Engineer: The target is a type II toxin-antitoxin system RelE/ParE family toxin from Xanthobacter.
Target sequence: MSFRLRATARRNIETIDAYLRAESPAAAVRTASRFLSTFERLSLFPYSGEPSSRPGVRVTAVPGTRYIVTYRVLPTRDVEVIAVIHSAQNRKT
Starting antibody Fv, VH and VL: VH: DVKLVESGGGLVKLGGSLKLSCAASGFTDKYAWMSWVRQTPEKRLELVATISVYDGVAYHPDTMKGRFTISRDNAKNTLYLQMSSLKSEDTALYYCARIEIKKTRGMDYWGQGTTLTVSS VL: DVVMTQTPLSLPVSLGDPASISCRSSQSDDENPGNDGPHWYLQKPGQSPKLLIYKASNRFSGVPDKFSGSGSGTDFTLKISRVEAEDQGVYFCSQVLFFPPTFGGGTKLEIK

Backbone model:
């Protein structure tokens, strides 16, 4: 497997999806596809995100959205997605 | 089986523009990525651009930004490379290639290539 | 960008002899030093490149077991146990951990 979602990241995605589906089902679909393609990019190029202030934790923007992914590279070179957060909430990086 | 066929190469003057195409057939994996890779006269291989088949998000090396744009037409299963402001160092054989993302993360299918020659 | 340095550039080999090609990366994965995972490609004369080895040591589908890859950190090797005429061509290593993925300069293997 190319990437894995930590429980926190899975809950983040579910919350975002529920919010967007209530506002615009089309926006929910587009955002979900951007999350998936971003996770795929990280699985292809694990070090394409930027280092964060936390050792071993990297960050990358989700193109076409206001969301940021935090992740780490595992010894297997698989990616563990730690969190998906709105860019306005990214104060810890 | 997967088959990739590039076209659109030719002779172009310095500063000119050209659009390359890559027709894909037998290609059903919606999670693959597609790339343009060029081979210079010195035989060096360089990534030009890559794009997600799934949602069409593209990535270009910094050295290629602003002059080269990868795109894809999902309905036609065709990959494009729009090139502008061409320089002599852009003379190369241009391949399209599929990146297989589930297992290898390597370029497991390549076309035959199409040649761009930039003349003064 | 990560530089991949291949040696030798030219490798003349007698028919039936072993061959060894080296690839060195300018950058290592300090977070996970045990597996940097370059790919190897073979471009036979007049052909496009073909995937040979992925993730340092895994043979791609249909690749004979005379091809083996090894290495870790920044130093990687492709070995061919017995060279045949159809093994002639240019061998490229490639890293994919960092963007953009980059290729080595190639090693031309010829029967002498």
């Amino acid at each position: 497997m190319s990437f894995r979602l930590r429980a926190t990241a899975r809950r983040n995605i579910e919350t975002i999806d529920a919010y967007l589906r209530a506002e615009s089902p089309a926006a929910a679909v587009r955002t979900a596809s951007r999350f998936l393609s971003t996770f795929e990019r990280l699985s292809l190029f694990p070090y394409s995100g930027e280092p964060s202030s936390r050792p071993g934790v990297r960050v990358t923007a989700v193109p076409g959205t206001r969301y940021i992914v935090t992740y780490r590279v595992l010894p297997t070179r698989d990616v563990e997605v730690i969190a998906v957060i709105h860019s306005a909430q990214n104060r810890k990086t | 089986d997967v088959k990739l066929v590039e076209s659109g190469g030719g002779l172009v003057k310095l500063g000119g523009s050209l659009k390359l195409s890559c027709a894909a057939s037998g290609f059903t994996d919606k999670y693959a990525w597609m790339s343009w890779v060029r081979q210079t006269p010195e035989k060096r291989l360089e990534l030009v651009a890559t794009i997600s088949v799934y949602d069409g998000v593209a990535y270009h090396p910094d050295t290629m930004k602003g002059r080269f744009t990868i795109s894809r037409d999902n309905a036609k299963n065709t990959l494009y490379l729009q090139m502008s402001s061409l320089k002599s160092e852009d003379t190369a054989l241009y391949y399209c290639a599929r990146i297989e993302i589930k297992k290898t993360r390597g370029m497991d299918y390549w076309g035959q290539g199409t040649t761009l020659t930039v003349s003064s | 960008d990560v530089v991949m340095t291949q040696t030798p550039l030219s490798l003349p080999v007698s028919l039936g002899d072993p061959a060894s090609i080296s690839c060195r990366s300018s950058q290592s994965d300090d977070e996970n030093p045990g597996n940097d995972g370059p790919h190897w490609y073979l471009q036979k004369p007049g052909q496009s490149p073909k995937l040979l080895i992925y993730k340092a040591s895994n043979r791609f589908s249909g690749v004979p077991d005379k091809f083996s890859g090894s290495g870790s950190g920044t130093d990687f090797t492709l070995k061919i146990s017995r060279v045949e005429a159809e093994d002639q061509g240019v061998y490229f290593c490639s890293q994919v951990l960092f963007f953009p993925p980059t290729f080595g300069g190639g090693t031309k293997l010829e029967i002498k």
Both the structures and the binding outcomes discussed here are computed from modeled complexes of target and binder, not measured.

Engineer: Counting residues sequentially along each chain, the first mutant is VH T104->V / VL F98->Y. T104, in CDR-H3, has no steady contact with the target. F98, in CDR-L3, packs against the target's Y47. What happens?

Analyst: The mutant is a better predicted binder, so both mutations enter the parent sequence. VL Y98 still packs on target Y47, as expected when one aromatic ring replaces another, and VH V104 still has no steady contact. VL N32 even loses a hydrogen bond to target Y47. The contacts don't explain the gain, and nothing here separates the two mutations.

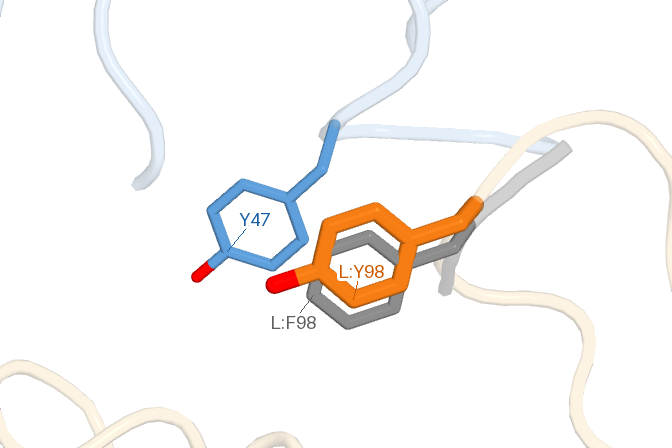
Close-up of VL F98->Y beside the target's Y47, with the old side chain in gray, the new one in orange and the target in blue. Here and below, any dashes link polar atoms that lie close in one sampled model; the text goes by what most predictions agree on, which may be fewer bonds.

Engineer: Now VL L97->I / VL P101->F, both in CDR-L3. L97 packs on target P46, Y47 and R77 and pairs backbone to backbone with Y47. P101 packs on target F45.

Analyst: This one ranks far worse in the predictions, and the parent sequence stays as it is. I97 keeps its packing but loses the backbone hydrogen bond with target Y47, while F101 still packs on F45. That lost bond is a plausible cause, though the bulkier F101 could also be at fault.

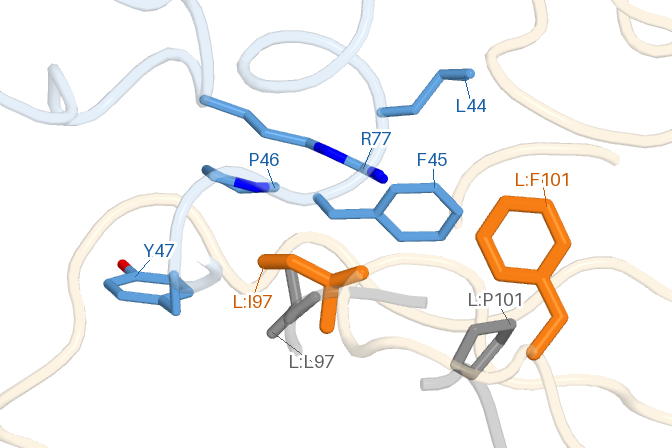
Close-up of VL L97->I and P101->F near the target's L44, F45, P46, Y47 and R77.

Engineer: What about VH V53->R / VH E100->D? V53, in CDR-H2, makes no steady contact, and E100, in CDR-H3, only grazes target L44.

Analyst: Predicted binding is about the same, so the parent sequence is kept. R53 forms a salt bridge with target E40, while D100 has no steady contact. The new charge pair probably brings little net benefit, perhaps because both charged groups must give up water to meet.

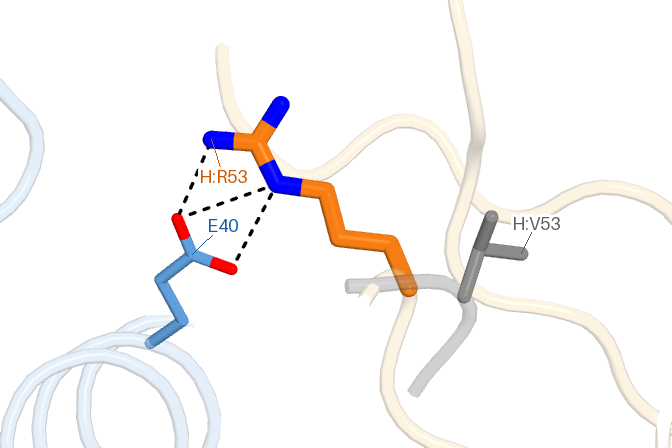
Close-up of VH V53->R near the target's E40.

Engineer: Next, VH Y54->Q / VL P101->N. Y54, in CDR-H2, packs on target S33 and L36. P101 is again the CDR-L3 proline resting on target F45.

Analyst: The mutant ranks level with the parent sequence, which doesn't change. Q54 makes a hydrogen bond to the backbone of target S33 and still packs on L36, and N101 still packs on F45. Exchanging an aromatic contact for a polar one at position 54 seems to roughly balance out.

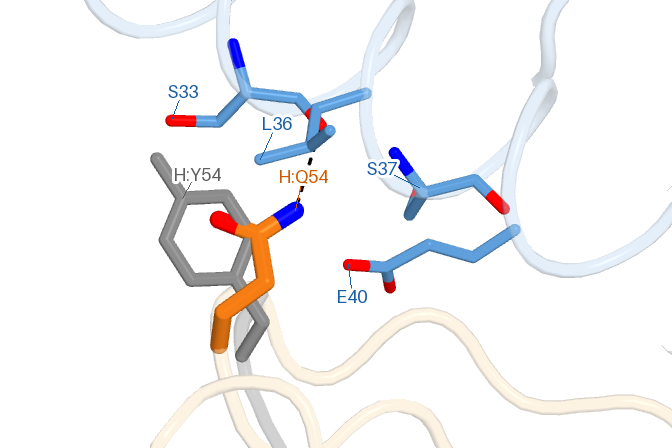
Close-up of VH Y54->Q near the target's S33, L36, S37 and E40.

Engineer: Then VH I101->T / VH R105->H in CDR-H3. I101 packs on target E40 and L44. R105 packs on S2 and L44 and forms a salt bridge with D78, but it also lies close to the like-charged R77.

Analyst: No clear change is predicted, and the parent sequence stands. T101 keeps only L44. H105 gives up the salt bridge but gains hydrogen bonds to target S2 and to the backbone of S43, while still packing on L44. Those new bonds may offset what is lost, which includes a hydrogen bond from VH W33 to target E40.

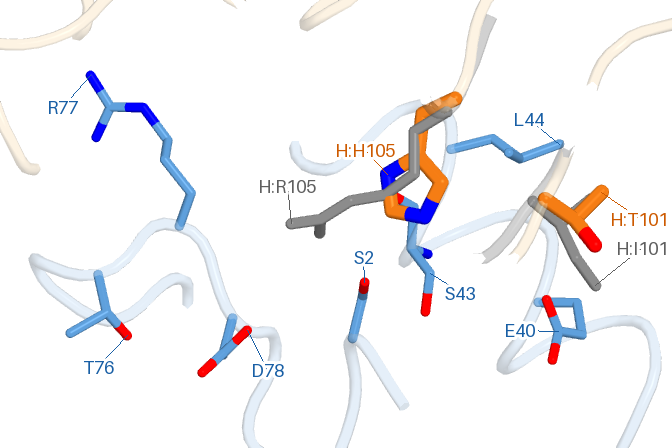
Close-up of VH R105->H and I101->T near the target's S2, E40, S43, L44, T76, R77 and D78.

Engineer: Consider VH Y59->I / VL F99->V. Y59, in CDR-H2, hydrogen-bonds to target R41 and packs on R41 and P63. F99, in CDR-L3, packs on target F45.

Analyst: Together they are expected to hurt badly, and the parent sequence remains. I59 loses R41 and packs on target F45 instead; V99 packs on F45 and S48. VH W33 also loses its contacts with E40. Valine offers F45 a smaller surface with no ring, which may contribute, but the pair can't be untangled from this mutant alone.

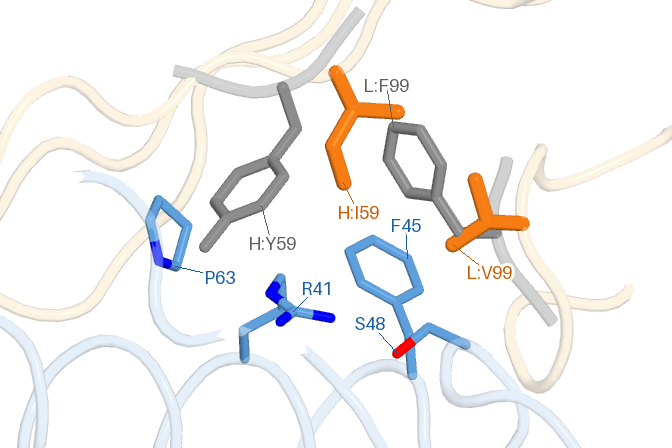
Close-up of VH Y59->I and VL F99->V near the target's R41, F45, S48 and P63.

Engineer: How does VH W33->Y / VL P101->I do? W33, in CDR-H1, hydrogen-bonds to target E40 and packs on E40, R41 and L44. P101 packs on F45.

Analyst: It is a far poorer predicted binder, so neither mutation is carried forward. The model doesn't settle on a reliable placement for this complex, which leaves no new contacts to interpret. Tyrosine is smaller than tryptophan and may fill the site less well, but P101->I could equally be involved.

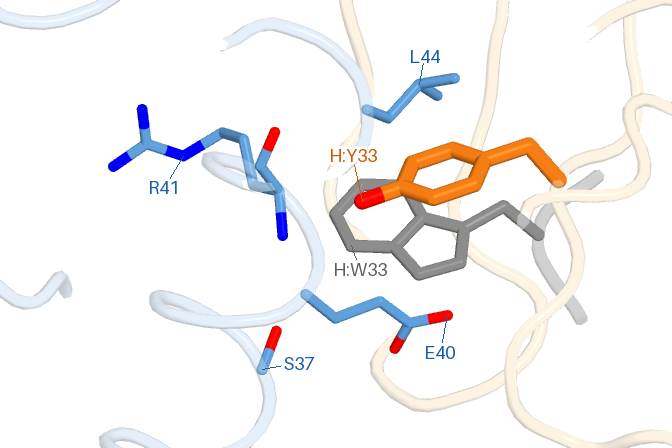
Close-up of VH W33->Y near the target's S37, E40, R41 and L44.

Engineer: Here is a triple: VH W33->T / VL D29->N / VL L97->R. W33 has the contacts just described. D29, in CDR-L1, hydrogen-bonds to and packs on target Y47. L97 packs on P46, Y47 and R77 and pairs with the Y47 backbone.

Analyst: The prediction is a large loss, and the parent sequence holds. T33 keeps a hydrogen bond to target E40 but none of the packing. N29 retains both of its contacts. R97 keeps the backbone pairing and Y47, yet places a positive charge close to target R77. Lost bulk at 33 and repulsion at 97 are both reasonable suspects.

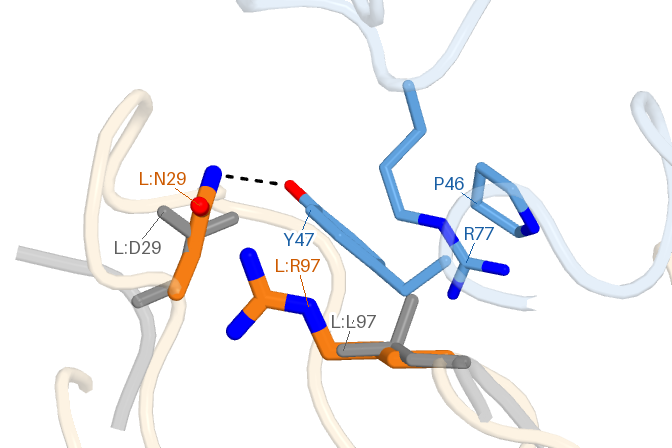
Close-up of VL L97->R and D29->N near the target's P46, Y47 and R77.

Engineer: And VH Y31->H / VH Y59->I / VH E100->V? Y31, in CDR-H1, lightly touches target L36 and E40. Y59 bonds to R41 and packs on R41 and P63. E100 grazes L44.

Analyst: This mutant ranks about the same, and the parent sequence is unchanged. H31 now hydrogen-bonds to and packs on target E40, I59 still packs on R41, and V100 still grazes L44. The new E40 contact may compensate for the bond lost at 59. Since Y59->I is tolerated in this company, suspicion for the earlier loss shifts toward VL F99->V, without proving it.

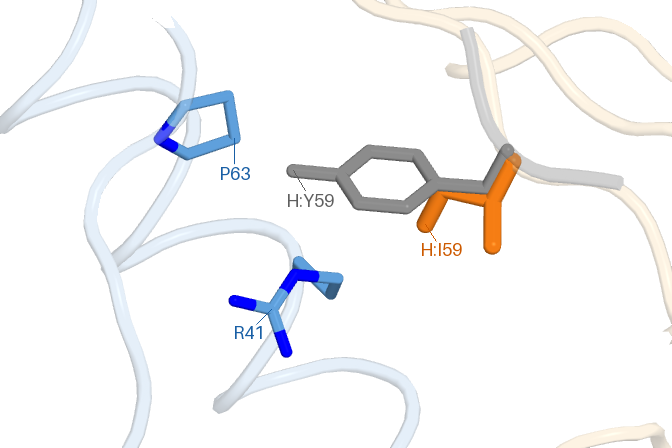
Close-up of VH Y59->I near the target's R41 and P63.

Engineer: Try VH V104->S / VL P101->A. V104 has no steady target contact, and P101 packs on target F45.

Analyst: The mutant ranks worse in the predictions, and the parent sequence is retained. S104 still makes no steady contact, and A101 is left with only a faint touch on F45. Alanine's smaller side chain may cover F45 less well, but a contribution from V104->S can't be excluded.

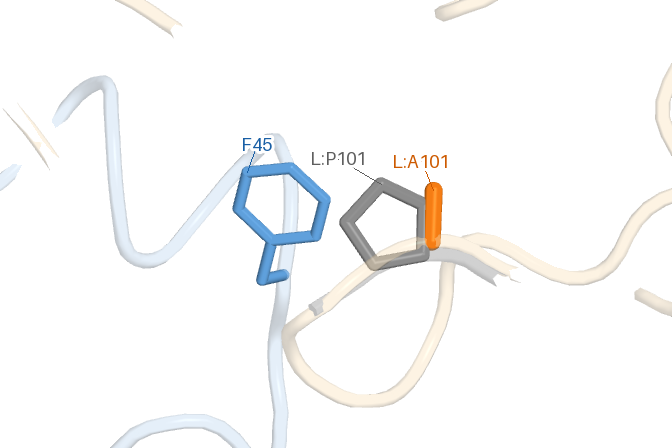
Close-up of VL P101->A near the target's F45.

Engineer: Another triple: VH Y54->L / VL E31->N / VL V96->T. Y54 packs on target S33 and L36. E31, in CDR-L1, has no steady contact in the parent sequence. V96, in CDR-L3, lightly touches L44, F45, P46 and R77.

Analyst: It is a better predicted binder, and all three mutations join the parent sequence. L54 packs on target L36 and S37, and N31 makes no steady contact. T96 packs on F45 and hydrogen-bonds to R77 through both its backbone and its side chain. Elsewhere, VL D36 gains a salt bridge with R77. Threonine's polar group, absent from valine, may help, but the three mutations share the credit.

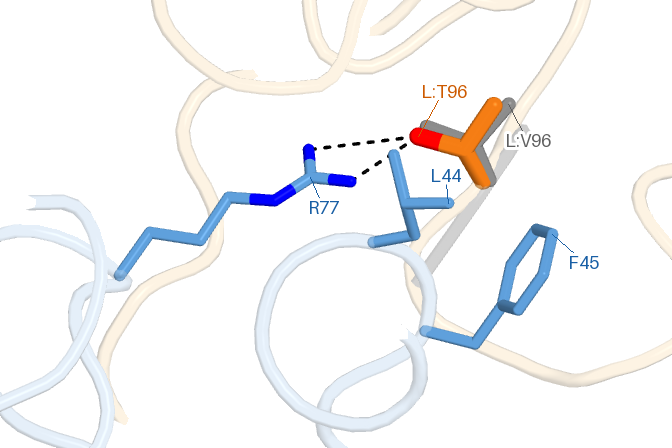
Close-up of VL V96->T near the target's L44, F45 and R77.

Engineer: From that parent sequence, what of VH Y31->P / VH K102->L? Y31 now packs on target E40, and K102, in CDR-H3, barely reaches S2.

Analyst: Predicted binding hardly moves, so the parent sequence stays. P31 only grazes E40, and L102 touches S2 as lightly as before. Both positions probably sit where the interface asks little of the side chain.

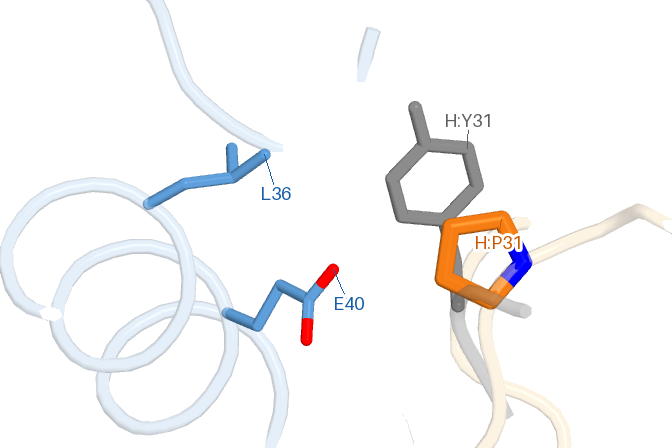
Close-up of VH Y31->P near the target's L36 and E40.

Engineer: Now VH S52->A / VH L54->R in CDR-H2. S52 lightly touches target S37 and E40, and L54 packs on L36 and S37.

Analyst: The two rank about even, and the parent sequence is kept. A52 still grazes S37. R54 holds L36 and S37 and adds packing and a salt bridge with target E40, while VH D55 loses its backbone hydrogen bond to R34. That loss may cancel some of the gain.

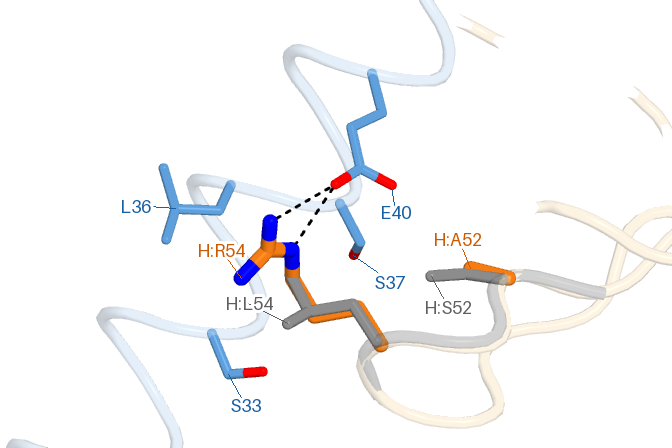
Close-up of VH L54->R and S52->A near the target's S33, L36, S37 and E40.

Engineer: Next comes VH D55->H / VH G106->S / VL D36->E. D55, in CDR-H2, forms a salt bridge and a backbone hydrogen bond with target R34, packs on S33 and R34, and hydrogen-bonds to S37. G106, in CDR-H3, grazes L44. D36, in CDR-L1, packs on and forms a salt bridge with R77.

Analyst: These are expected to hurt a great deal, and none is carried forward. The predicted pose shifts. H55 turns to target L36 and E40, S106 has no steady contact, and E36 packs on R77 without the salt bridge. Losing two pairings of opposite charge is the likely problem, though their shares are unknown.

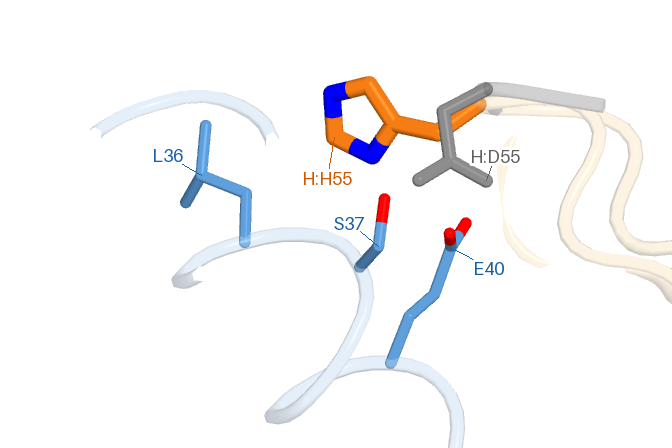
Close-up of VH D55->H near the target's L36, S37 and E40, with the old binder laid onto the new pose.

Engineer: And VH Y59->K / VL T96->G / VL P101->T? Y59 hydrogen-bonds to and packs on target R41. T96 packs on F45 and bonds to R77 through backbone and side chain. P101 packs on F45.

Analyst: The mutant is a far poorer predicted binder, and the parent sequence stands. K59 packs on R41 but sets like charges side by side. G96, with no side chain to offer, loses the R77 bonds and only grazes L44, F45 and P46. T101 barely touches F45. Repulsion and lost contact both fit the result, with no way to divide the blame.

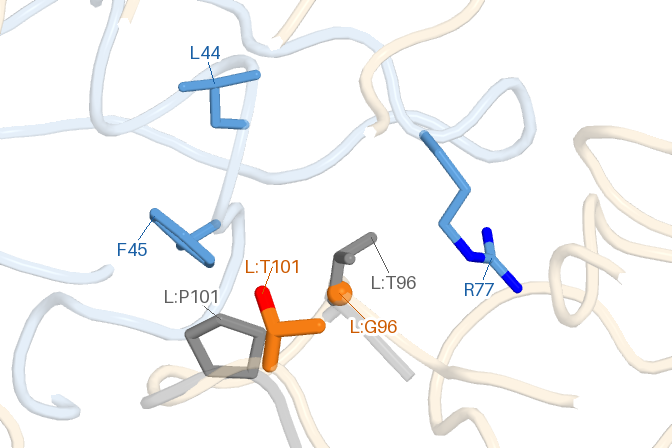
Close-up of VL T96->G and P101->T near the target's L44, F45 and R77.

Engineer: Which sequence is best overall?

Analyst: The parent sequence that emerges from VH Y54->L / VL E31->N / VL V96->T, which also carries VH T104->V and VL F98->Y. It is predicted to bind far better than the starting design.
Best design, VH and VL: VH: DVKLVESGGGLVKLGGSLKLSCAASGFTDKYAWMSWVRQTPEKRLELVATISVLDGVAYHPDTMKGRFTISRDNAKNTLYLQMSSLKSEDTALYYCARIEIKKVRGMDYWGQGTTLTVSS VL: DVVMTQTPLSLPVSLGDPASISCRSSQSDDNNPGNDGPHWYLQKPGQSPKLLIYKASNRFSGVPDKFSGSGSGTDFTLKISRVEAEDQGVYFCSQTLYFPPTFGGGTKLEIK

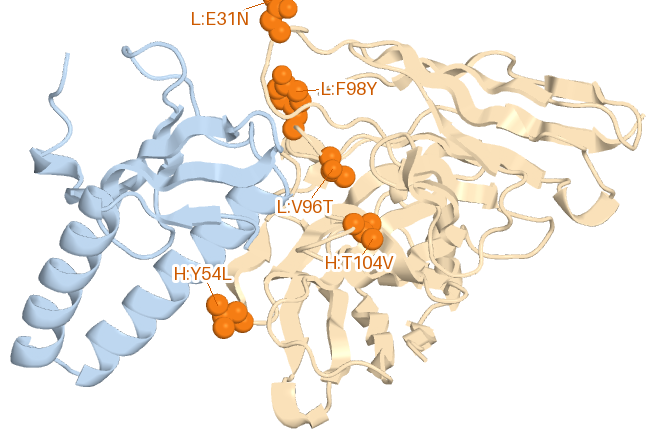
The whole final complex, with the target in pale blue, the binder in pale orange and the side chains that differ from the start shown as orange spheres.

Engineer: So what does this target want from a binder?

Analyst: The predictions favor a large aromatic at VH 33, where tryptophan covers target E40, R41 and L44; both replacements fall in far worse mutants, though always with other mutations. They favor acids facing the target's arginines: VH D55 at R34 and VL D36 at R77. Shortening the reach isn't the issue at 36, since even the longer glutamate loses its salt bridge, but that test is shared with D55->H.

Around target F45 and Y47, CDR-L3 does best with snug, mostly uncharged side chains: L97, Y98, F99 and P101, with T96 adding hydrogen bonds to R77. At 101, asparagine is tolerated and keeps its packing on F45, whereas alanine, threonine, isoleucine and phenylalanine all appear in poorer mutants, each with a partner that may share the blame.

Other positions are forgiving. VH 31 accepts histidine or proline, VH 54 accepts glutamine or arginine, and VH 59 accepts isoleucine in one setting. VH I101->T and R105->H are tolerated together. New salt bridges to target E40, from R53 or R54, bring no predicted gain.

What to avoid, on present evidence, is adding positive charge beside target R41 or R77, trimming the side chains that cover F45, and giving up the acids that meet R34 and R77.